The target, a DUF6894 domain-containing protein from Hyphomicrobiales: MKRYYFDLYNGDGLVSDENGQLFESPEQARAEAIRILHDIARDEMPDRDLVKITLKMRDTGGTQVLEASLTLNAAWTA

The starting antibody Fv, numbered sequentially along each chain: VH: EVQLVESGGGLVKPGGSLKLSCTASGFTSSVLGMSWVRQTPEKRLEWVAFISGLWDSKYYPDTVKGRFTISRDNAENTLYLQMSSLKSEDTAIYYCARSEVSSRVYWGLGTTLTVSS VL: DIQMTQSPSSLSASLGGRVTITCKASQDVFNLVAWYQHKPGKGPRLLIHYASELAPGIPSRFSGSGSGRDYSFSISNLEPEDVATYYCLQYKSGRSFGAGTKLELK

Modelled complex:
């Protein structure tokens, strides 16, 4: 079991995770990070055409071990 | 110790207004989103308001839309629910809930609203 | 709003047994379903999220499954602490709870 921390970044703001969560593997932590990004996008962006949300996963030593981003860009082409 | 404490419940006549508060303490992380959820006398749970953590996007079910307003004051770690045009159907125990990045959801113990003549 | 039709409204089962509760959504919810346990005098407790994933610290005797509109939740090896009311919740669009299922022991 190893603890990982999920920090969120939207360009102007940072939401730090100071509690973290225990996982049996880094692969389980990665799957959780991606699910967190989806949940945030669903809640934060229903009325926006252009946003980017980045999640940075840290280990207990403070080392960033994963970075994942979700970008929404909706534009009329006609 | 992590706590969410609701306050402001009471007895109100139909058509009245009331503002609930929920103060968070002991949290060391920023919040992803917060909700108000009520339990009716029939023991049903109803979600009544949500505010997102990054951009304060606000959502309400049709049963309360236009009558209830969620807001928060991050400096005071306090969530609010402003309720107006109250109906007897709004009688319930009102809980606040807080989600964190690590998929943890914390709940208060509730505050009771009674809407009665 | 999306409606969640939860069945049954109550259950009675023996220690060590297994129970299953279902929820049907009024439209596709894409596995965005959670299951909560609620006991009097306490706030609700998240058990399952994303239809089948255990929340942190929840024992594996709780399980969830389903897709589309149809979702199931099961408790195996029932223990006395499992006496509670259980709710499904959709979070695809807004949030709406099922009507709840009260679980009692025989």
């Amino acid at each position: 079991m190893k603890r990982y921390y999920f920090d969120l970044y939207n360009g102007d703001g940072l939401v730090s995770d100071e509690n973290g969560q225990l996982f049996e593997s880094p692969e389980q932590a990665r799957a959780e990070a991606i699910r967190i990004l989806h949940d945030i996008a669903r809640d934060e962006m229903p009325d926006r055409d252009l946003v980017k949300i980045t999640l940075k996963m840290r280990d207990t030593g403070g080392t960033q071990v994963l970075e994942a981003s979700l970008t929404l860009n909706a534009a009329w082409t006609a | 110790e992590v706590q969410l404490v609701e306050s402001g419940g009471g007895l109100v006549k139909p058509g009245g207004s009331l503002k609930l508060s929920c103060t968070a303490s002991g949290f060391t992380s920023s919040v992803l989103g917060m909700s108000w959820v009520r339990q009716t006398p029939e023991k049903r749970l109803e979600w009544v308001a949500f505010i997102s953590g990054l951009w304060d996007s606000k959502y309400y079910p049709d049963t309360v839309k236009g009558r209830f307003t969620i807001s928060r004051d991050n400096a005071e770690n306090t969530l609010y629910l402003q309720m107006s045009s109250l109906k007897s159907e709004d009688t319930a125990i009102y809980y606040c809930a807080r989600s964190e990045v690590s998929s943890r959801v914390y709940w208060g113990l509730g505050t009771t609203l009674t809407v009665s003549s | 709003d999306i409606q969640m039709t939860q069945s049954p409204s109550s259950l009675s089962a023996s220690l060590g047994g297994r129970v299953t509760i279902t929820c049907k959504a009024s439209q596709d919810v894409f596995n965005l379903v959670a299951w909560y346990q609620h006991k009097p005098g306490k706030g609700p407790r998240l058990l399952i999220h994303y239809a089948s994933e255990l929340a942190p610290g929840i024992p594996s005797r709780f399980s969830g499954s389903g897709s589309g509109r149809d979702y199931s939740f099961s408790i195996s090896n029932l223990e006395p602490e499992d006496v509670a009311t259980y709710y499904c919740l959709q979070y695809k669009s807004g949030r709406s709870f099922g009507a709840g299922t009260k679980l009692e022991l025989k």

The site spanned a largely acidic helix (target E32 to D43), the loop after it beginning at E44, a second loop around D17, and hydrophobic strand residues including F6, V51 and I53. CDR-H2 sat over target E44, CDR-H1 and CDR-H3 met the D17 loop, and the light chain faced the helix. All structures and effects described here were computed from models of the interface, not measured.

## Step 1: heavy-chain S102T

Heavy-chain S102, in CDR-H3, only grazed target D17, G20 and Q21. Threonine was predicted to diminish binding. The variant could not be placed reliably, so a poor fit of its branched side chain is only a guess.

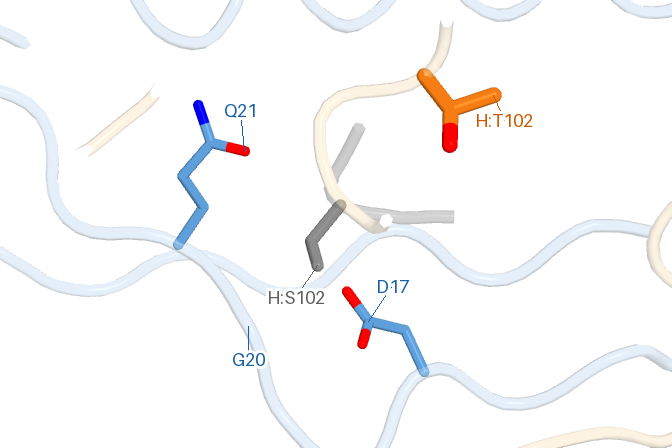
Heavy-chain S102T laid onto the earlier pose, with the old side chain gray, the new one orange, and target D17, G20 and Q21 blue. Only one of the repeated predictions is pictured each time, with dashes for its possible hydrogen bonds; the text counts only contacts that most of the models share.

## Step 2: heavy-chain S102D

The same lightly engaged serine became aspartate, and computed binding went down. No dependable pose emerged, though a carboxylate near target D17 would plausibly be repelled.

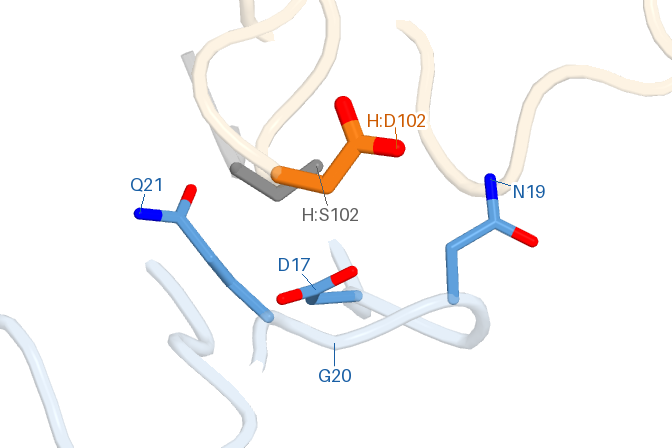
Heavy-chain S102D laid onto the earlier pose, beside target D17, N19, G20 and Q21.

## Step 3: heavy-chain S103R

Next along the loop, heavy-chain S103 hydrogen-bonded to target E32. Arginine was predicted to boost binding, and this design became the running best. The new side chain lay against target Q21 and E32 and formed salt bridges with E32 and D39. Its reach and positive charge probably suited these acids, spaced along one face of the helix.

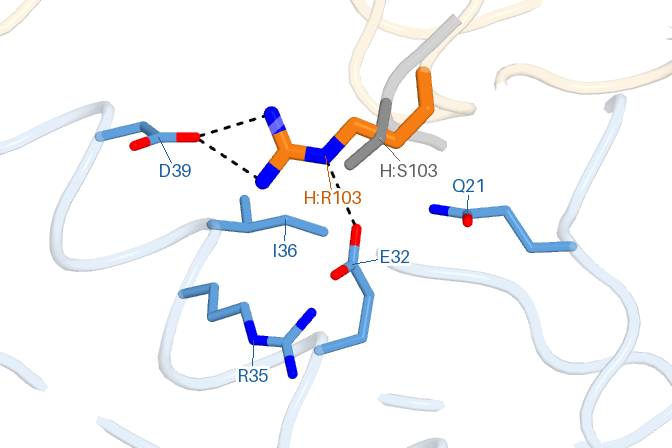
Heavy-chain S103R with target Q21, E32, R35, I36 and D39.

## Step 4: heavy-chain S30M/W55K/Y106N

Heavy-chain S30 touched target V15 and shared a backbone hydrogen bond with S16. Heavy-chain W55 nestled among target N10, E44, P46, R48, V51 and I53, while heavy-chain Y106 brushed target N19. Computed binding went down sharply, leaving no trustworthy pose. Losing the tryptophan's broad ring is a likely cause, although the substitutions were not separated.

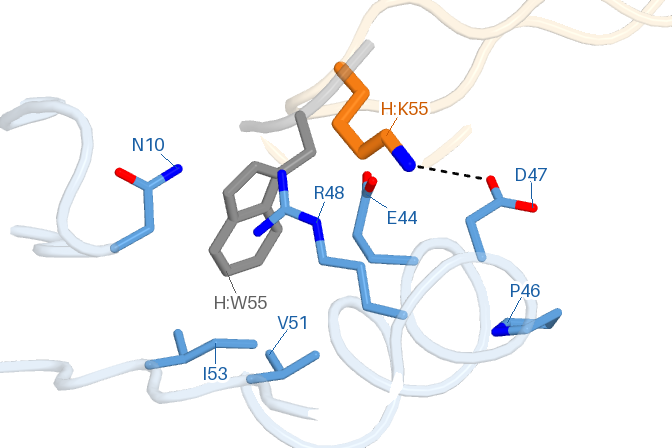
Heavy-chain W55K with target N10, E44, P46, R48, V51 and I53.

## Step 5: heavy-chain L54M/V101R, light-chain Y50R

Heavy-chain L54 rested on target V15 and E44, heavy-chain V101 on target D17 and I36, and light-chain Y50 on target R35. Together the substitutions were predicted to diminish binding.

The pose shifted, with heavy-chain M54 meeting target N10, I40 and I53 and heavy-chain R101 hydrogen-bonding to the backbone of target F6. Light-chain R50 ended up near target R35 and R42, where repulsion may have outweighed the new contacts.

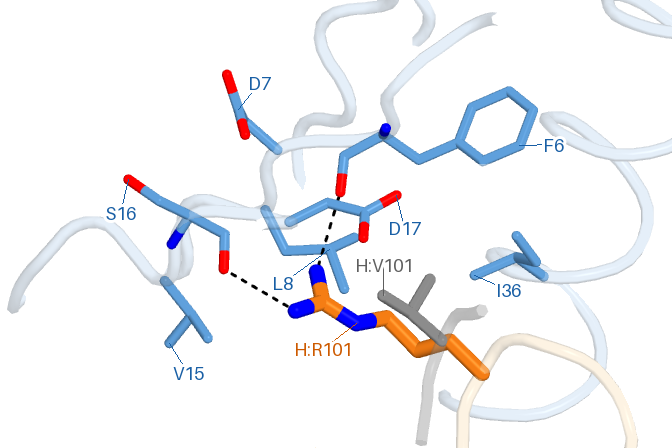
Heavy-chain V101R with target F6, L8, D17 and I36.

## Step 6: heavy-chain Y59F/R103M

Heavy-chain Y59 hydrogen-bonded to the backbone of target D43, and heavy-chain R103 bridged target E32 and D39. With both replaced, computed binding went down. Phenylalanine only skimmed target D43 and M45, and methionine found no lasting contact. The missing hydroxyl, the missing charge or both could account for the drop.

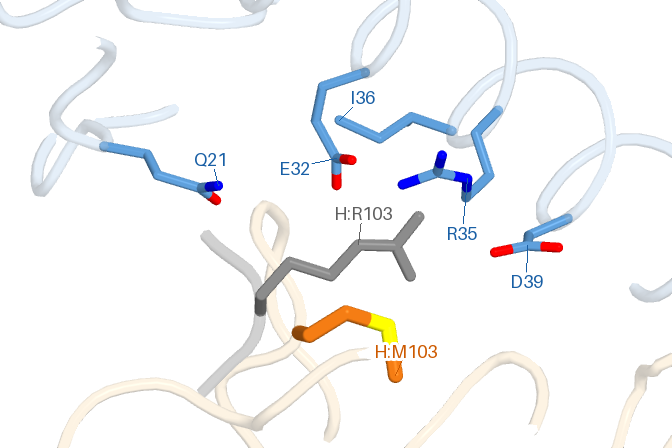
Heavy-chain R103M with target Q21, E32 and D39.

## Step 7: heavy-chain G33Y/S52T, light-chain L32Y

Heavy-chain G33 had no consistent partner, heavy-chain S52 hydrogen-bonded to target E44, and light-chain L32 leaned on target R42. The combination was predicted to boost binding and became the running best.

Heavy-chain Y33 packed against target I40 and D43 and hydrogen-bonded to the latter. Heavy-chain T52 kept the bond to target E44 while also touching D43, and light-chain Y32 added a hydrogen bond to target D39. Fuller coverage of the helix probably helped, but no single substitution can be credited.

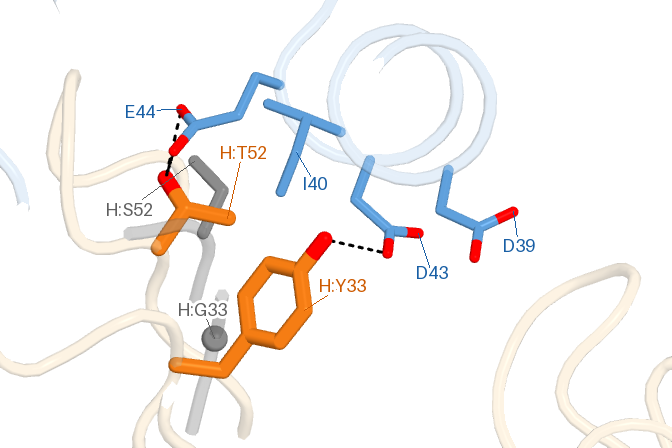
Heavy-chain G33Y/S52T with target D39, I40, D43 and E44.

## Step 8: light-chain Y32L/K92D

Light-chain Y32, which contacted target D39 and R42, reverted to leucine. Light-chain K92, whose backbone hydrogen-bonded to target R42, became aspartate. Computed binding went up, making this the running best.

Leucine still lay against target R42, but the aspartate hardly reached it. Several hydrogen bonds disappeared, as did the packing of heavy-chain Y33 against target I40, while heavy-chain S57 gained contact with target M45. These contacts do not explain the gain, though a more favorable charge near target R42 might.

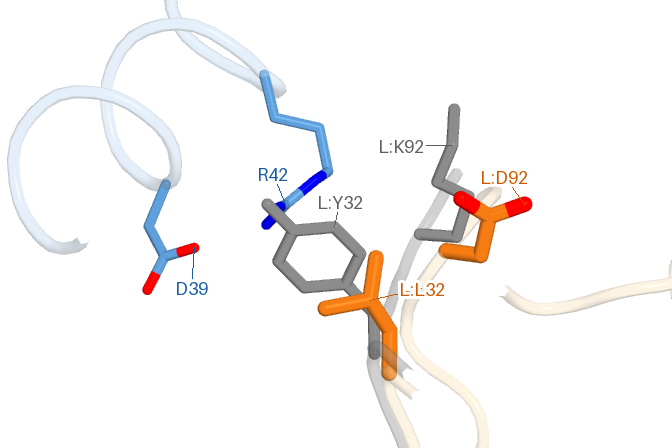
Light-chain Y32L/K92D with target D39 and R42.

## Step 9: heavy-chain V31L/R103N/R104T

Heavy-chain V31 made no stable contact, and heavy-chain R103 held its salt bridges to the helix. Heavy-chain R104 lay against target N19 and hydrogen-bonded to the G20 backbone, close to the similarly charged target R3. The set was predicted to diminish binding greatly.

Leucine just reached target V15, asparagine hydrogen-bonded to target Q21 and E32, and threonine lost steady contact. Neutral hydrogen bonds apparently could not replace what the arginines had supplied.

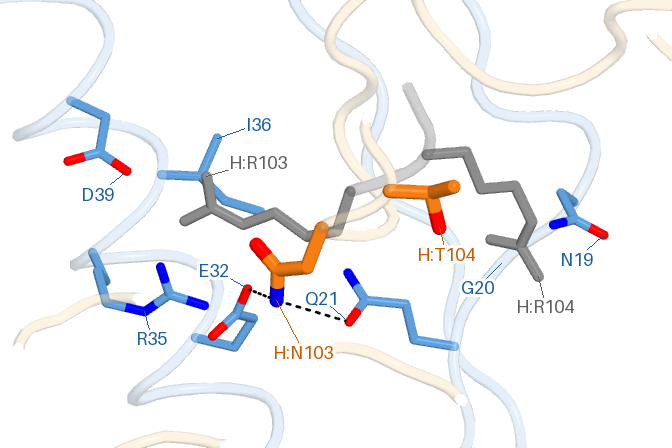
Heavy-chain R103N/R104T with target N19, G20, Q21, E32 and D39.

## Step 10: heavy-chain R104L

Here heavy-chain R104 changed alone, at its station beside target R3, N19 and G20. Computed binding went down steeply, and the variant had no reliable placement. The arginine's hold on the target loop was probably worth more than any repulsion from target R3 cost.

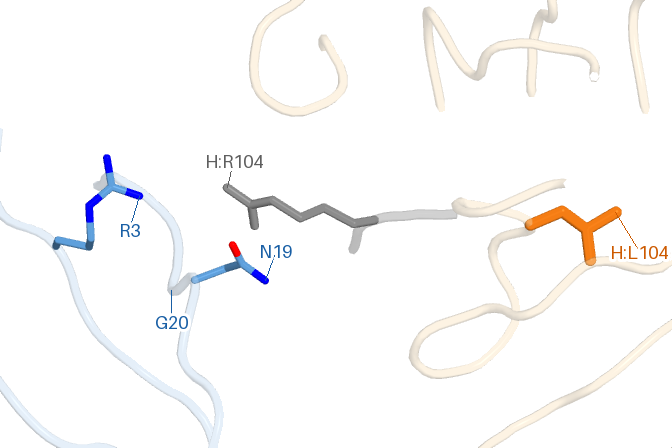
Heavy-chain R104L laid onto the earlier pose, beside target R3, N19 and G20.

## Step 11: heavy-chain G53R/V101A

The backbone of heavy-chain G53 hydrogen-bonded to target E44, and heavy-chain V101 now sat against target F6, L8 and I36. This pair was predicted to diminish binding severely, and no convincing pose was found. Arginine may have crowded the CDR-H2 loop, or alanine may have left the hydrophobic patch underfilled.

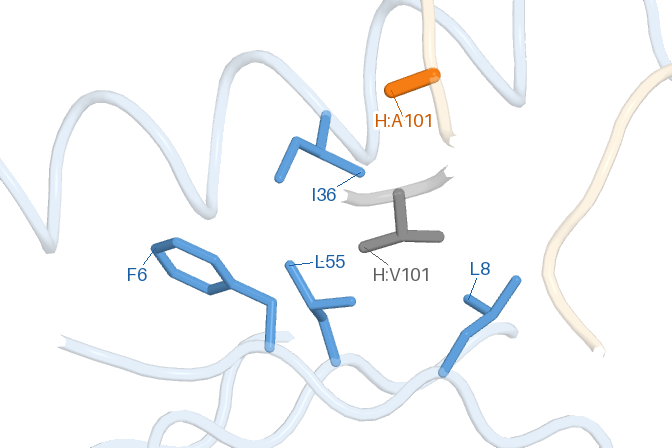
Heavy-chain V101A laid onto the earlier pose, beside target F6, L8, I36 and L55.

## Step 12: heavy-chain T28I

In CDR-H1, heavy-chain T28 packed against target E18, paired with its backbone and hydrogen-bonded to target N19. With isoleucine, computed binding went down. Only a glancing contact with target E18 remained at this position, although heavy-chain F27 now lay against that glutamate. The threonine hydroxyl had probably helped hold the two loops together.

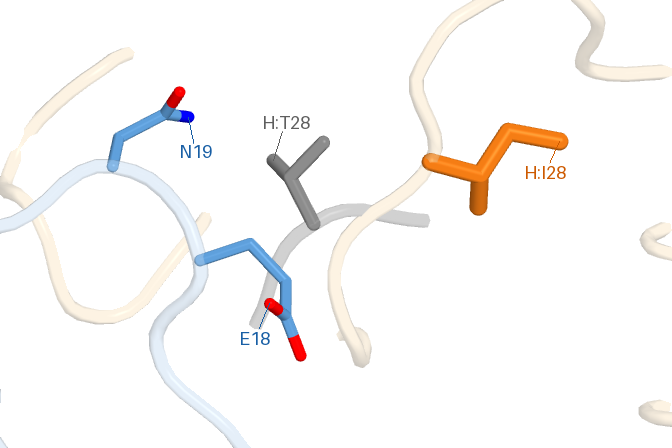
Heavy-chain T28I with target E18 and N19.

## Step 13: heavy-chain S102Q

Heavy-chain S102, still loosely touching target D17 and N19 to Q21, became glutamine. Computed binding was essentially unchanged, and the running best kept its serine.

Glutamine hydrogen-bonded to target D17 and the Y4 backbone and packed against target F6, G20 and Q21. However, heavy-chain S57 let go of target M45 and heavy-chain R103 came off target Q21, so gains and losses may have cancelled.

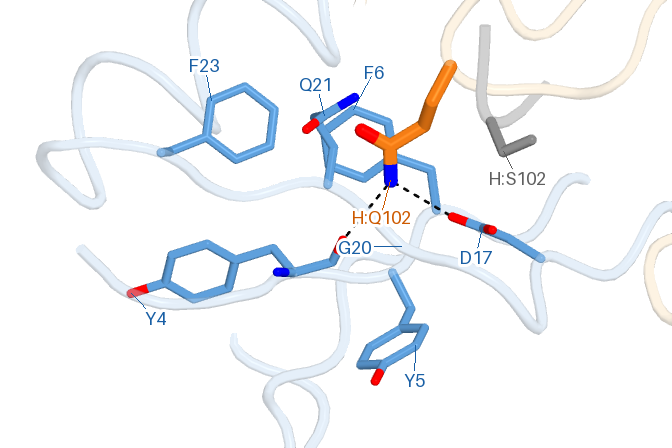
Heavy-chain S102Q with target Y4, F6, D17, G20 and Q21.

## Step 14: heavy-chain S99L/V101I/R103S

Heavy-chain S99 had no regular partner, heavy-chain V101 covered target F6, L8 and I36, and heavy-chain R103 paired with target E32 and D39. Computed binding went far down, without a credible pose. Serine reversed the favorable substitution of step 3, which likely contributed, and the added bulk may also have disturbed CDR-H3.

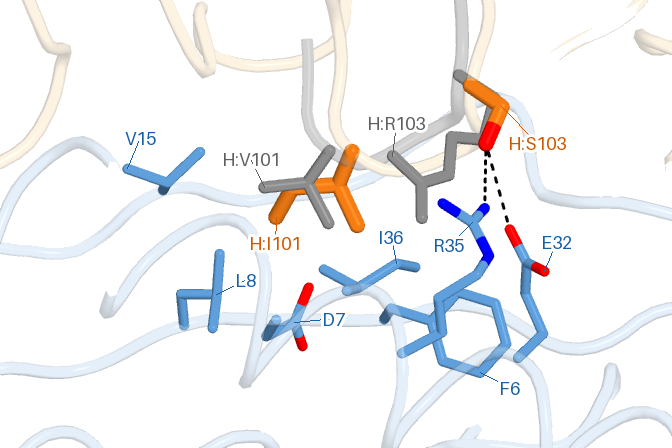
Heavy-chain V101I/R103S with target F6, L8, E32, R35 and I36.

## Step 15: heavy-chain W55E

Heavy-chain W55 lay across target E44, P46, V51 and I53. Glutamate was predicted to diminish binding by a wide margin. It kept the backbone bond to target E44 and even added a hydrogen bond to target N10 and a salt bridge with R48. However, the packing against target P46, V51 and I53 was gone, and heavy-chain R104 lost its grip on target N19 and G20. Polar contacts seemed a poor exchange for a large nonpolar surface.

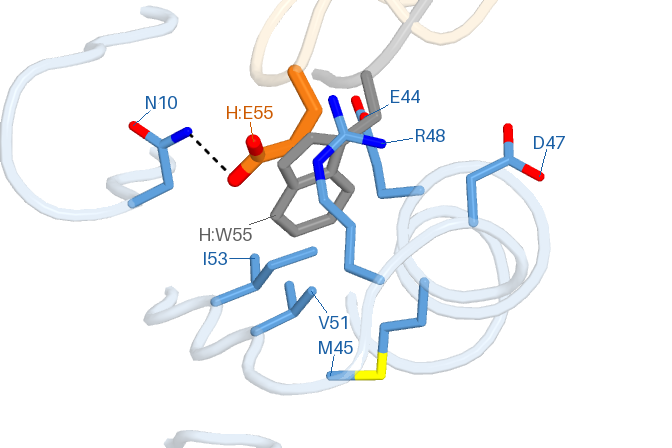
Heavy-chain W55E with target N10, E44, R48, V51 and I53.

## Step 16: heavy-chain W55N/Y59T, light-chain R95N

The same tryptophan changed along with two partners of target D43: heavy-chain Y59, bonded to its backbone, and light-chain R95, salt-bridged to its side chain. Computed binding went down heavily. The pose was too uncertain to read, but the smaller, neutral residues presumably gave up both hydrophobic packing and charge pairing.

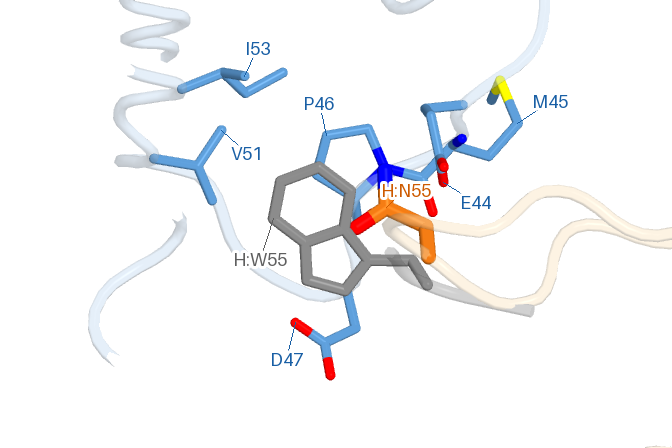
Heavy-chain W55N laid onto the earlier pose, beside target E44, P46, V51 and I53.

## The final design and what the target wants

The best design overall came from step 8: VH: EVQLVESGGGLVKPGGSLKLSCTASGFTSSVLYMSWVRQTPEKRLEWVAFITGLWDSKYYPDTVKGRFTISRDNAENTLYLQMSSLKSEDTAIYYCARSEVSRRVYWGLGTTLTVSS VL: DIQMTQSPSSLSASLGGRVTITCKASQDVFNLVAWYQHKPGKGPRLLIHYASELAPGIPSRFSGSGSGRDYSFSISNLEPEDVATYYCLQYDSGRSFGAGTKLELK

It carried heavy-chain G33Y/S52T/S103R and light-chain K92D. Its interface was confidently modelled, and its computed binding was far above that of the starting design.

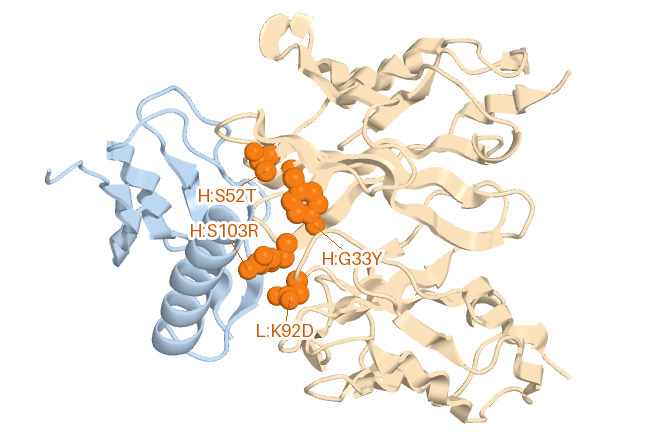
The final complex, with the target pale blue, the binder pale orange, and side chains that differ from the start as orange spheres.

The predictions favored a large aromatic residue at heavy-chain 55, over target P46, V51 and I53. They also favored arginine at heavy-chain 103, for target E32 and D39, and at heavy-chain 104, for target N19 and G20. Heavy-chain 28 did better with threonine than with nonpolar isoleucine, and heavy-chain 102 tolerated serine or glutamine. Single substitutions supported each of these preferences.

Combined substitutions pointed less firmly to valine at heavy-chain 101 for the patch around target F6, and to light-chain L32 and D92 near target R42. They also suggested surrounding target D43 and E44 with heavy-chain Y33, T52, G53 and Y59 and light-chain R95.

The predictions argued against threonine or aspartate at heavy-chain 102 and, tentatively, against positive charge at light-chain 50, beside target R35 and R42. Most clearly, they favored keeping the tryptophan's packing and the CDR-H3 arginines, even when a replacement offered new hydrogen bonds.